# A helical minibinder against Mediator subunit 21

The binder covers a long, mostly helical surface of Mediator of RNA polymerase II transcription subunit 21, from Stryongyloid nematodes (Strongyloidea). Leucines, valines and isoleucines form a nonpolar stripe along this surface, bordered by charged side chains, and the two helices of the 80-residue binder lie against it.

Target sequence, possibly a single domain: MSDRLTQLQDLELEEETNCQLFAAHIARTAKDVEVLIDSFPIDDAGNGDTVEQLLQVDAERSKVARELECIVAEGEDLVQRIQQRLSDVASVQIMSRPSC

Starting binder: PSEVAVKRMKIAGLLDDVAYLKRSFKRAIEATERALDRIIEETGGDPEALQTLLNNFMADLAATKRDARRVSEEAAEILA

Co-folded model of the target and the binder:
Amino acid sequence: MSDRLTQLQDLELEEETNCQLFAAHIARTAKDVEVLIDSFPIDDAGNGDTVEQLLQVDAERSKVARELECIVAEGEDLVQRIQQRLSDVASVQIMSRPSC
Amino acid sequence: PSEVAVKRMKIAGLLDDVAYLKRSFKRAIEATERALDRIIEETGGDPEALQTLLNNFMADLAATKRDARRVSEEAAEILA
């Protein structure tokens, strides 16, 4: 019994932790790109498009992360709306006792 | 193919995965909203039907969060 309650609490914490982990992953990856850019050799004169291409890759990665966050937020909003309907139905059942 | 070209190809694949995931989950949202409206209109909000709809959609949401985490991890590996 107590293990089941602990598992439910862990699942809720895991969902919140996953969102924070997702954001932390994004921030760390941006730092790694800065380090990678600084370490690139520049002896290939005119190879500035390699650095520019890596900056483009990081920008695309950042966009991917933001779009995924938006999708998850839309889903969480819908969960709240359905839960609100369940709460409204419970209220209506209590209040809609036969007035006759 | 250069190292940068390989990374860009991998990112392009992840962007395709995001587009698919966005489209698929938006369809799940829209289908869930229509089912919600139907349950209210046809049954006045049958709690069993509402709970089943919620459970099914929460499974879709959990799967989407898992796929989002996978894409984020793959993106980090590409740039590492």
């Amino acid at each position: 019994m107590s293990d089941r309650l602990t598992q439910l609490q862990d699942l809720e914490l895991e969902e919140e932790t996953n969102c924070q982990l997702f954001a932390a992953h994004i921030a760390r990856t941006a730092k790694d790109v800065e380090v990678l850019i600084d370490s690139f050799p520049i002896d290939d004169a005119g190879n500035g498009d390699t650095v520019e291409q890596l900056l483009q890759v990081d920008a695309e990665r950042s966009k991917v992360a933001r779009e995924l966050e938006c999708i998850v937020a839309e889903g969480e909003d819908l969960v709240q709306r359905i839960q609100q309907r369940l709460s409204d139905v419970a209220s209506v059942q209590i209040m809609s006792r036969p007035s006759c | 193919p250069s190292e940068v070209a390989v990374k860009r190809m991998k990112i392009a694949g992840l962007l395709d995965d995001v587009a698919y995931l966005k489209r698929s989950f938006k369809r799940a949202i829209e289908a869930t909203e229509r089912a919600l409206d139907r349950i209210i209109e046809e049954t006045g909000g049958d709690p069993e039907a509402l709970q089943t709809l919620l459970n099914n959609f929460m499974a879709d949401l959990a799967a989407t969060k898992r796929d989002a985490r996978r894409v984020s991890e793959e993106a980090a590996e590409i740039l590492a």

All structures and outcomes here are computed by a structural model and remain untested by experiment. Each step mutates the best design so far and is compared with it.

## The face of helix 1

Step 1 is Leu15→Phe, at a binder leucine that only grazes target Glu60 and Val64. With this mutation, the predicted association seems to improve. The binder shifts, and the ring packs against target Ile26 and Arg61, probably because it reaches farther than leucine. Binder Arg8, Leu21 and Met58 also gain contacts. Phe15 is carried forward.

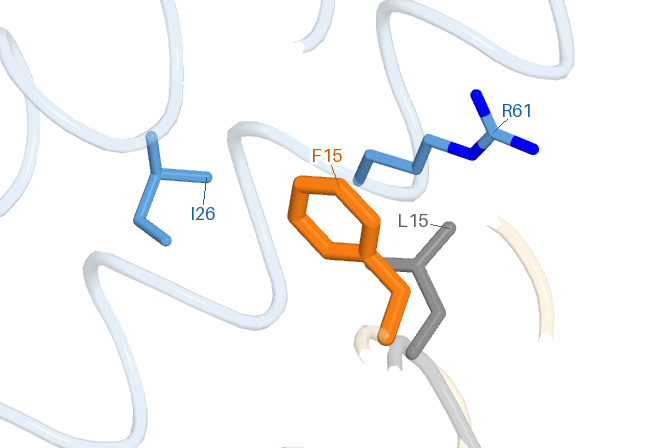
Leu15→Phe near target Ile26 and Arg61, with the old side chain gray, the new one orange and target residues blue. The close-ups each come from a single predicted structure, whose polar contacts are dashed; the description keeps to bonds found in a majority of the models.

Step 2 combines Arg8→Glu, Ile29→Glu and Thr32→Tyr. The original residues touch target Ile37, Glu74 and Gly75, and Leu78, respectively. The binder is now predicted to bind far less readily, and the set is discarded. The model finds no reliable placement for it. A carboxylate facing target Glu74 could be repelled, but any of the three mutations may be responsible.

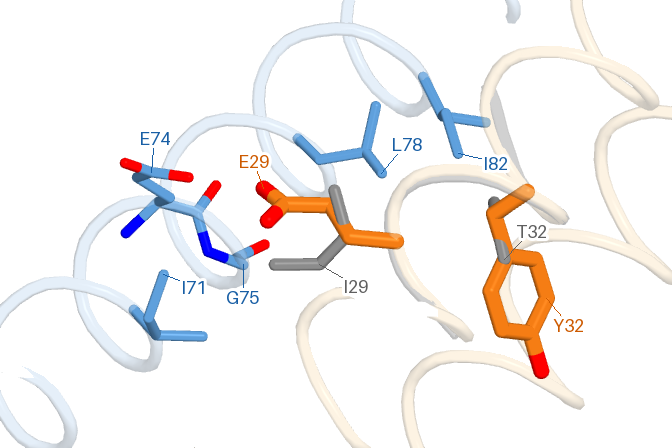
Ile29→Glu and Thr32→Tyr, overlaid on the earlier pose near target Glu74, Gly75 and Leu78.

Step 3 pairs Arg8→Met with Phe15→Tyr, replacing residues that contact target Ile37, and Ile26 and Arg61, respectively. The pair is a predicted gain for binding and is kept. Met8 nestles among target Val33, Leu36, Ile37, Leu54, Val57 and Asp58, while Tyr15 retains only Arg61. The flexible, nonpolar methionine plausibly suits this pose and offsets a lost salt bridge from binder Lys26 to target Glu74, although its effect is not isolated.

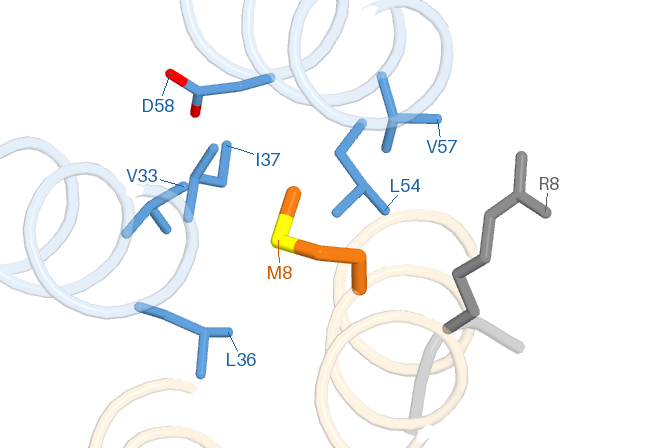
Arg8→Met among target Val33, Leu36, Ile37, Leu54, Val57 and Asp58.

## Helix 2 and the ends of the interface

Step 4, Leu54→Trp, alters a helix 2 leucine seated on target Val79, Ile82 and Gln83. Swapped into the best design so far, it severely impairs modelled binding, so leucine stays. Tryptophan loses Gln83, and distant binder residues Lys7 and Met8 lose contacts too. The bulky indole probably disturbs how the helices lie together.

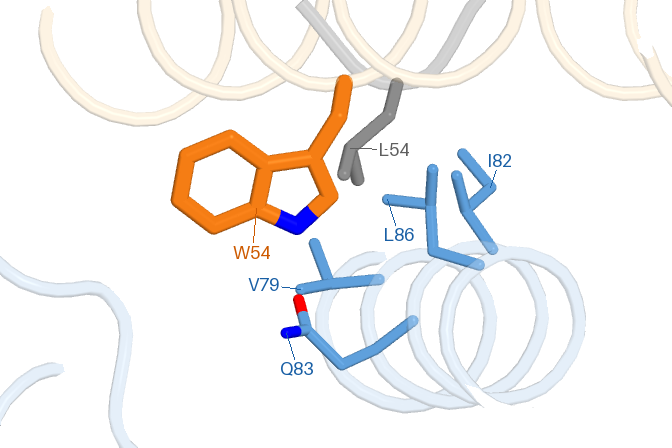
Leu54→Trp beside target Val79, Ile82, Gln83 and Leu86.

Step 5 introduces Ala5→Asn and Leu61→Phe. The alanine brushes target Leu54, and the leucine rests on target Glu76. The predicted verdict is greatly weakened binding, and both are dropped. No dependable pose emerges. Crowding by the ring is one possibility, and asparagine's poor helix-forming tendency is another.

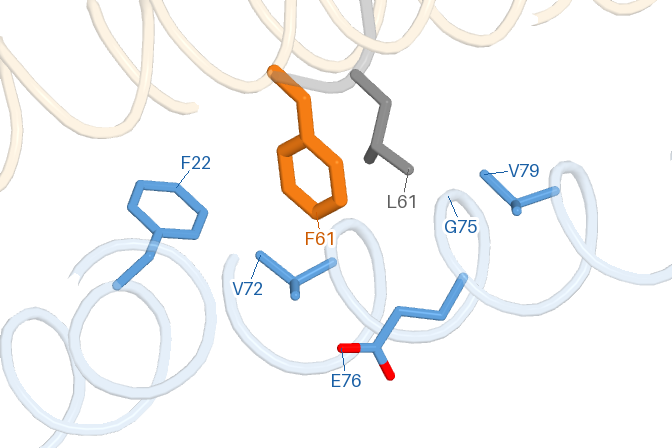
Leu61→Phe near target Val72, Gly75, Glu76 and Val79.

Step 6 is Leu79→Asn, near the binder's C terminus, where leucine packs on target Asp32, Val33 and Leu36. With asparagine, the modelled association seems to deteriorate, and leucine is retained. The binder moves, leaving Asn79 in only faint contact with target Arg28. A small polar amide is probably a poor substitute for nonpolar packing.

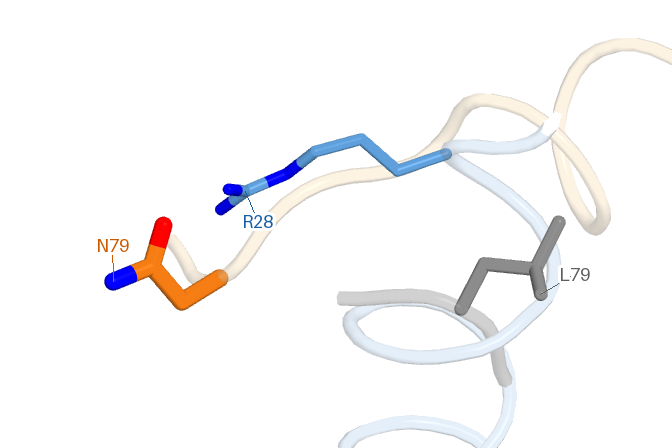
Leu79→Asn near target Arg28.

Step 7 makes Ile40→Tyr, Phe57→Thr and Leu61→Tyr. Ile40 touches target Arg85, Phe57 covers target Gly75, Leu78 and Val79, and Leu61 meets target Glu76. This binder is expected to bind much less readily and is set aside. It has no trustworthy pose. Threonine may leave a cavity, and an aromatic residue at binder position 61 again accompanies a large loss, but neither cause is tested alone.

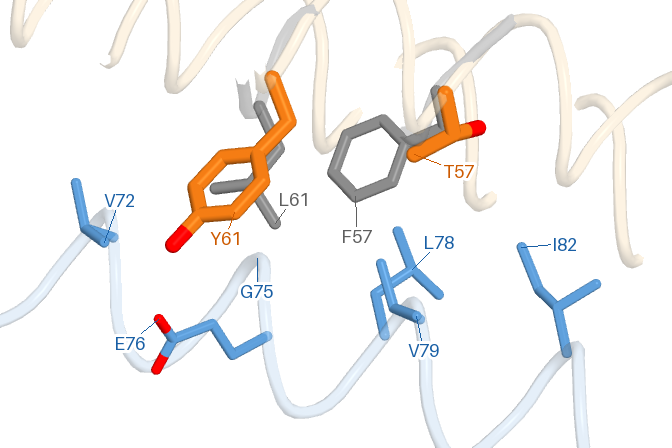
Leu61→Tyr and Phe57→Thr, overlaid on the earlier pose near target Gly75, Glu76, Leu78 and Val79.

Step 8, Asp60→Thr, changes a helix 2 residue with no lasting target contact. It is a computed gain for binding and is carried forward. Threonine makes no lasting contact either, but the pose shifts: binder Met8 gains target Gln53 and binder Ile11 gains target Val57, while binder Val4 and Lys7 leave target Leu36. Removing a negative charge may help against an acidic target, though local contacts do not explain the result.

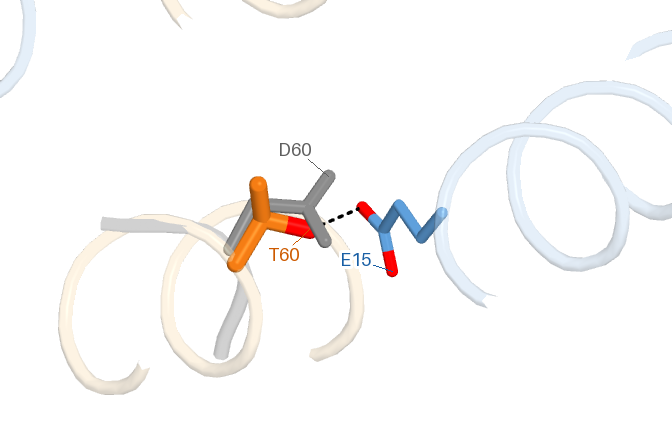
Asp60→Thr near target Glu15.

## Around the N-terminal half of helix 1

Step 9 couples Val6→Ala with Asp67→Ser on helix 2. The old residues lightly touch target Ile37 and Phe22, respectively. Together the mutations sharply impair predicted binding, and neither is kept. Ala6 grazes target Ile42, and Ser67 has no steady partner. The binder shifts, and its Ile11, Val18 and Phe25 each lose a contact, suggesting an indirect effect on seating.

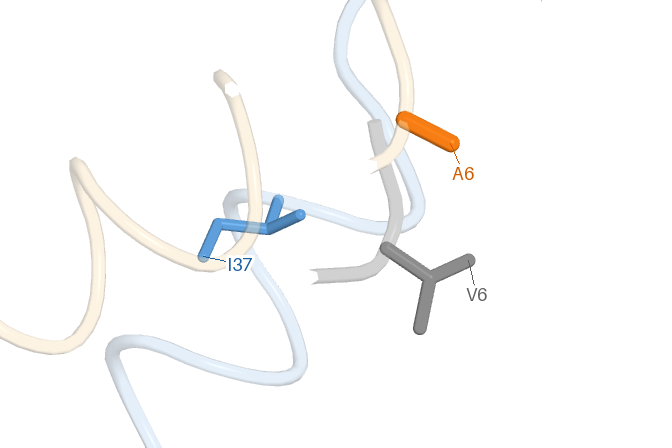
Val6→Ala near target Ile37.

Step 10 comprises Met8→Arg, Ala12→Leu and Tyr15→Leu. Met8 now lies on target Gln53 and Leu54, Ala12 skims target Val57, and Tyr15 contacts target Glu60, Arg61 and Val64. The prediction is improved binding, and all three are adopted. Arg8 adds Val57 to its contacts, Leu12 packs against the same valine, and Leu15 keeps the tyrosine's partners. Fuller cover of Val57 is a likely reason. Binder positions 8 and 15 return to their starting residues, so their preferences appear to depend on pose and neighbors.

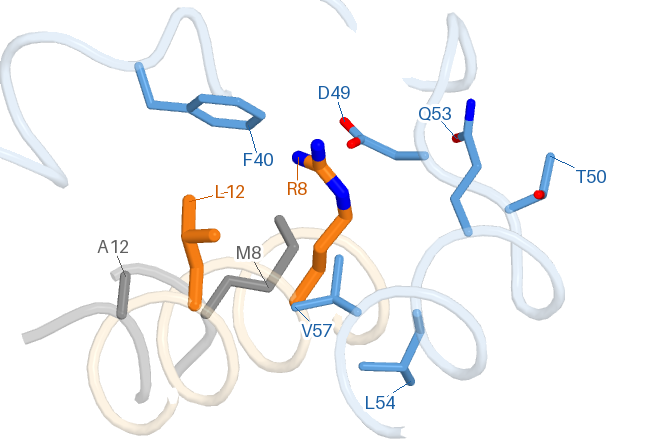
Met8→Arg and Ala12→Leu near target Gln53, Leu54 and Val57.

## The rim and the central stripe

Step 11 brings Ala19→Trp, Leu50→Ser and Ser72→Thr. Ala19 and Ser72 graze target Val64 and Arg61, respectively, while Leu50 packs on target Arg85 and Leu86. The predicted association seems to hold, and the set is not adopted. Trp19 packs on Val64, Ser50 keeps only Leu86, and Thr72 still grazes Arg61. Gains and losses may cancel.

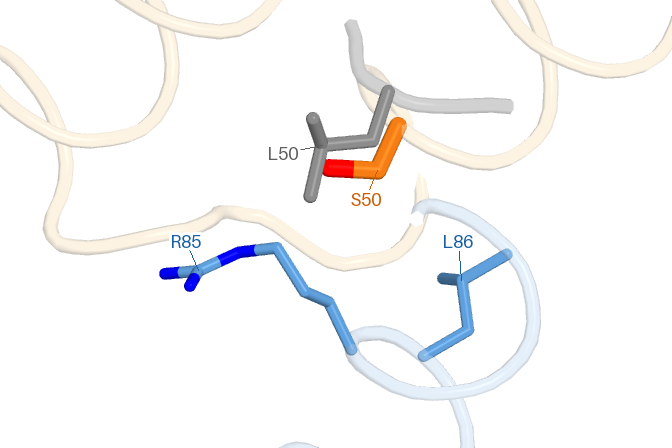
Leu50→Ser beside target Arg85 and Leu86.

Step 12, Tyr20→Thr, replaces a helix 1 residue with no persistent target partner. The variant is expected to bind about as before, so tyrosine remains. Threonine also finds no partner, suggesting that this position lies outside the interface.

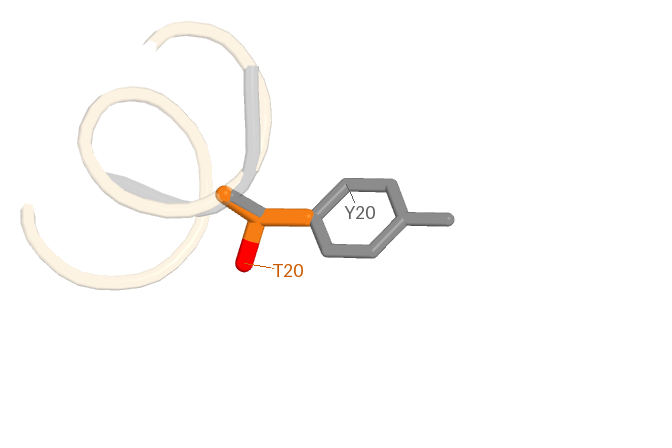
Tyr20→Thr, with no target residue close enough to show.

Step 13, Arg38→Glu, reverses a helix 1 charge that barely reaches target Gln7 and Asp10. It is essentially neutral for modelled binding and is not kept. The pose shifts and glutamate makes no steady contact, so the arginine's glancing touch probably contributes little.

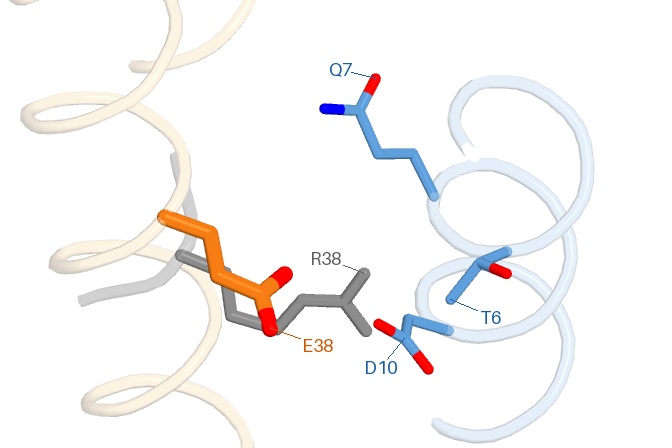
Arg38→Glu near target Thr6, Gln7 and Asp10.

Step 14 joins Met9→Tyr and Leu53→Trp. Met9 has no steady partner, whereas Leu53 contacts target Ile82. These mutations scarcely alter predicted binding and are left behind. Tyr9 reaches target Leu36 and Ile37, and Trp53 moves to target Leu11. Binder Ile29 and Leu50 each lose a contact, perhaps offsetting the new packing.

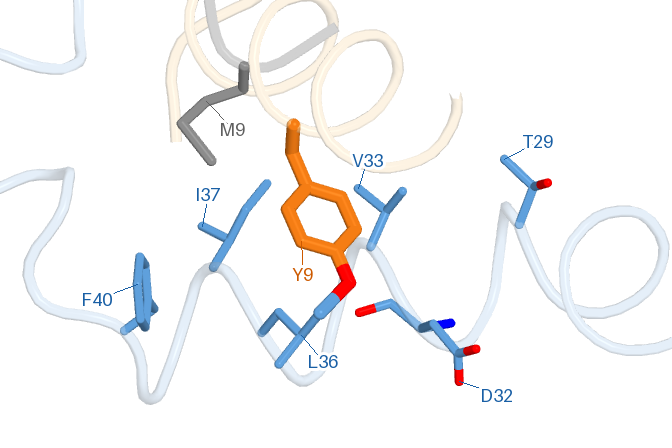
Met9→Tyr near target Val33, Leu36, Ile37 and Phe40.

Step 15 is Thr32→Val, at a helix 1 residue resting on target Leu78. The computed verdict is roughly unchanged binding, and threonine stays. Valine has a similar shape and keeps that contact despite a shift in pose, so the hydroxyl seems dispensable.

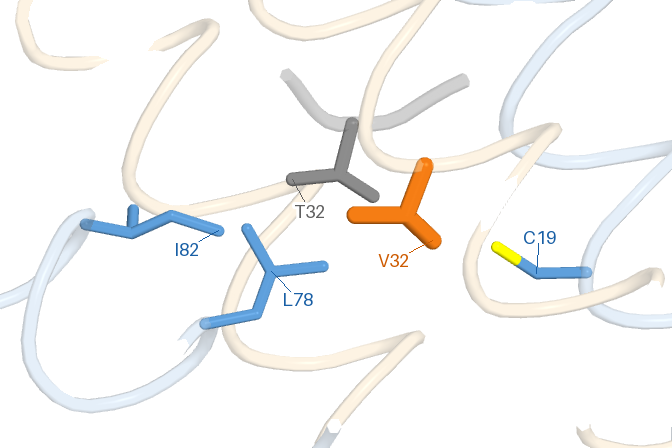
Thr32→Val beside target Leu78 and Ile82.

Step 16 combines Asp17→Tyr, Glu42→Lys and Phe57→Leu. Asp17 lacks a steady partner, Glu42 lies near the like-charged target Asp3, and Phe57 covers target Gly75, Leu78 and Val79. With these mutations, the modelled association seems to hold, and none is carried forward. Tyr17 brushes target Ile26, Lys42 finds no partner, and Leu57 keeps Leu78 and Val79. Relief of repulsion might balance the lost Gly75 contact.

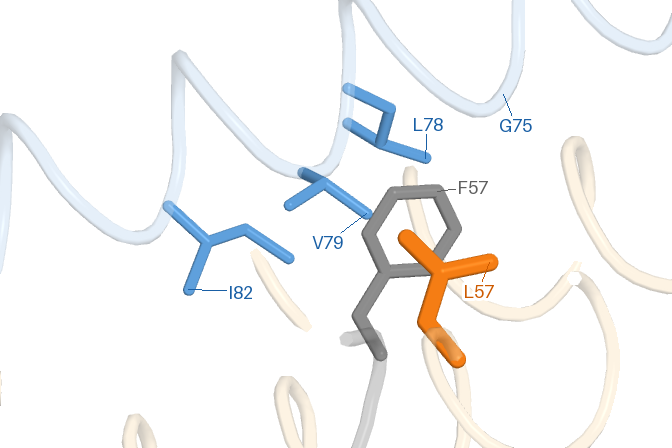
Phe57→Leu beside target Gly75, Leu78, Val79 and Ile82.

Step 17 pairs Phe25→Leu with Asp67→Glu. Phe25 spans target Ile71, Val72 and Gly75, while Asp67 now has no steady contact. The binder is predicted to bind much as before, and the pair is not adopted. Glu67 also lacks a partner. Leu25 loses Gly75, but binder Leu61 gains both Gly75 and Val72 in the shifted pose, possibly compensating.

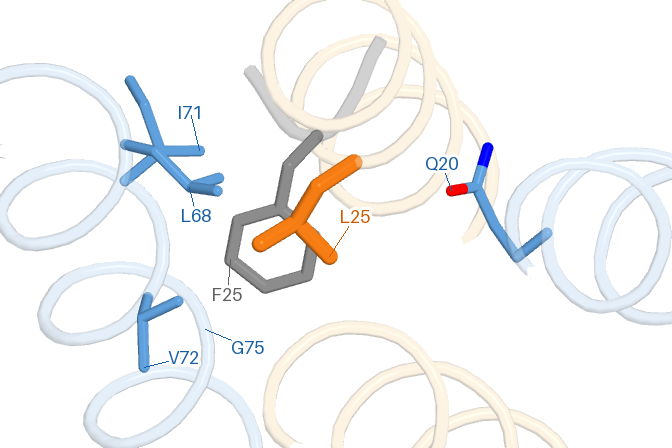
Phe25→Leu beside target Ile71, Val72 and Gly75.

## What the target wants

The best design overall comes from step 10: PSEVAVKRMKILGLLDDVAYLKRSFKRAIEATERALDRIIEETGGDPEALQTLLNNFMATLAATKRDARRVSEEAAEILA

It differs from the start only by Ala12→Leu and Asp60→Thr, yet its predicted binding is far better, and its interface is modelled with confidence.

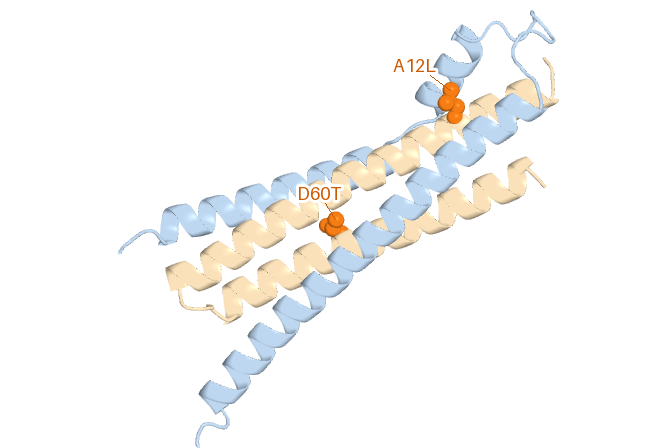
The whole final complex, with the target pale blue, the binder pale orange, and Ala12→Leu and Asp60→Thr as orange spheres.

The predictions favor continuous nonpolar cover of the target's stripe. Binder Ile11, Leu12 and the aliphatic stem of Arg8 cover target Val57, while binder Leu15, Val18 and Leu21 continue across target Val64 and Leu68. Binder Phe25, Ile29, Leu54 and Phe57 cover the stretch from target Ile71 to Ile82. Leucine appears tolerable at binder positions 25 and 57, although each was tried alongside other mutations.

Along the border, the model places complementary charges: binder Lys22, Glu33 and Lys65 pair with target Glu67, Arg81 and Glu76, respectively. It also prefers threonine to aspartate at binder position 60, despite the absence of direct contact.

The clearest things to avoid in the binder are tryptophan at position 54 and asparagine at position 79, where leucine is favored. Aromatic rings at 61, glutamate at 29, threonine at 57 and the Val6→Ala and Asp67→Ser pair are also suspect, though only on evidence from combined mutations. Adding aromatic bulk at the rim brings no predicted benefit in the combinations tried.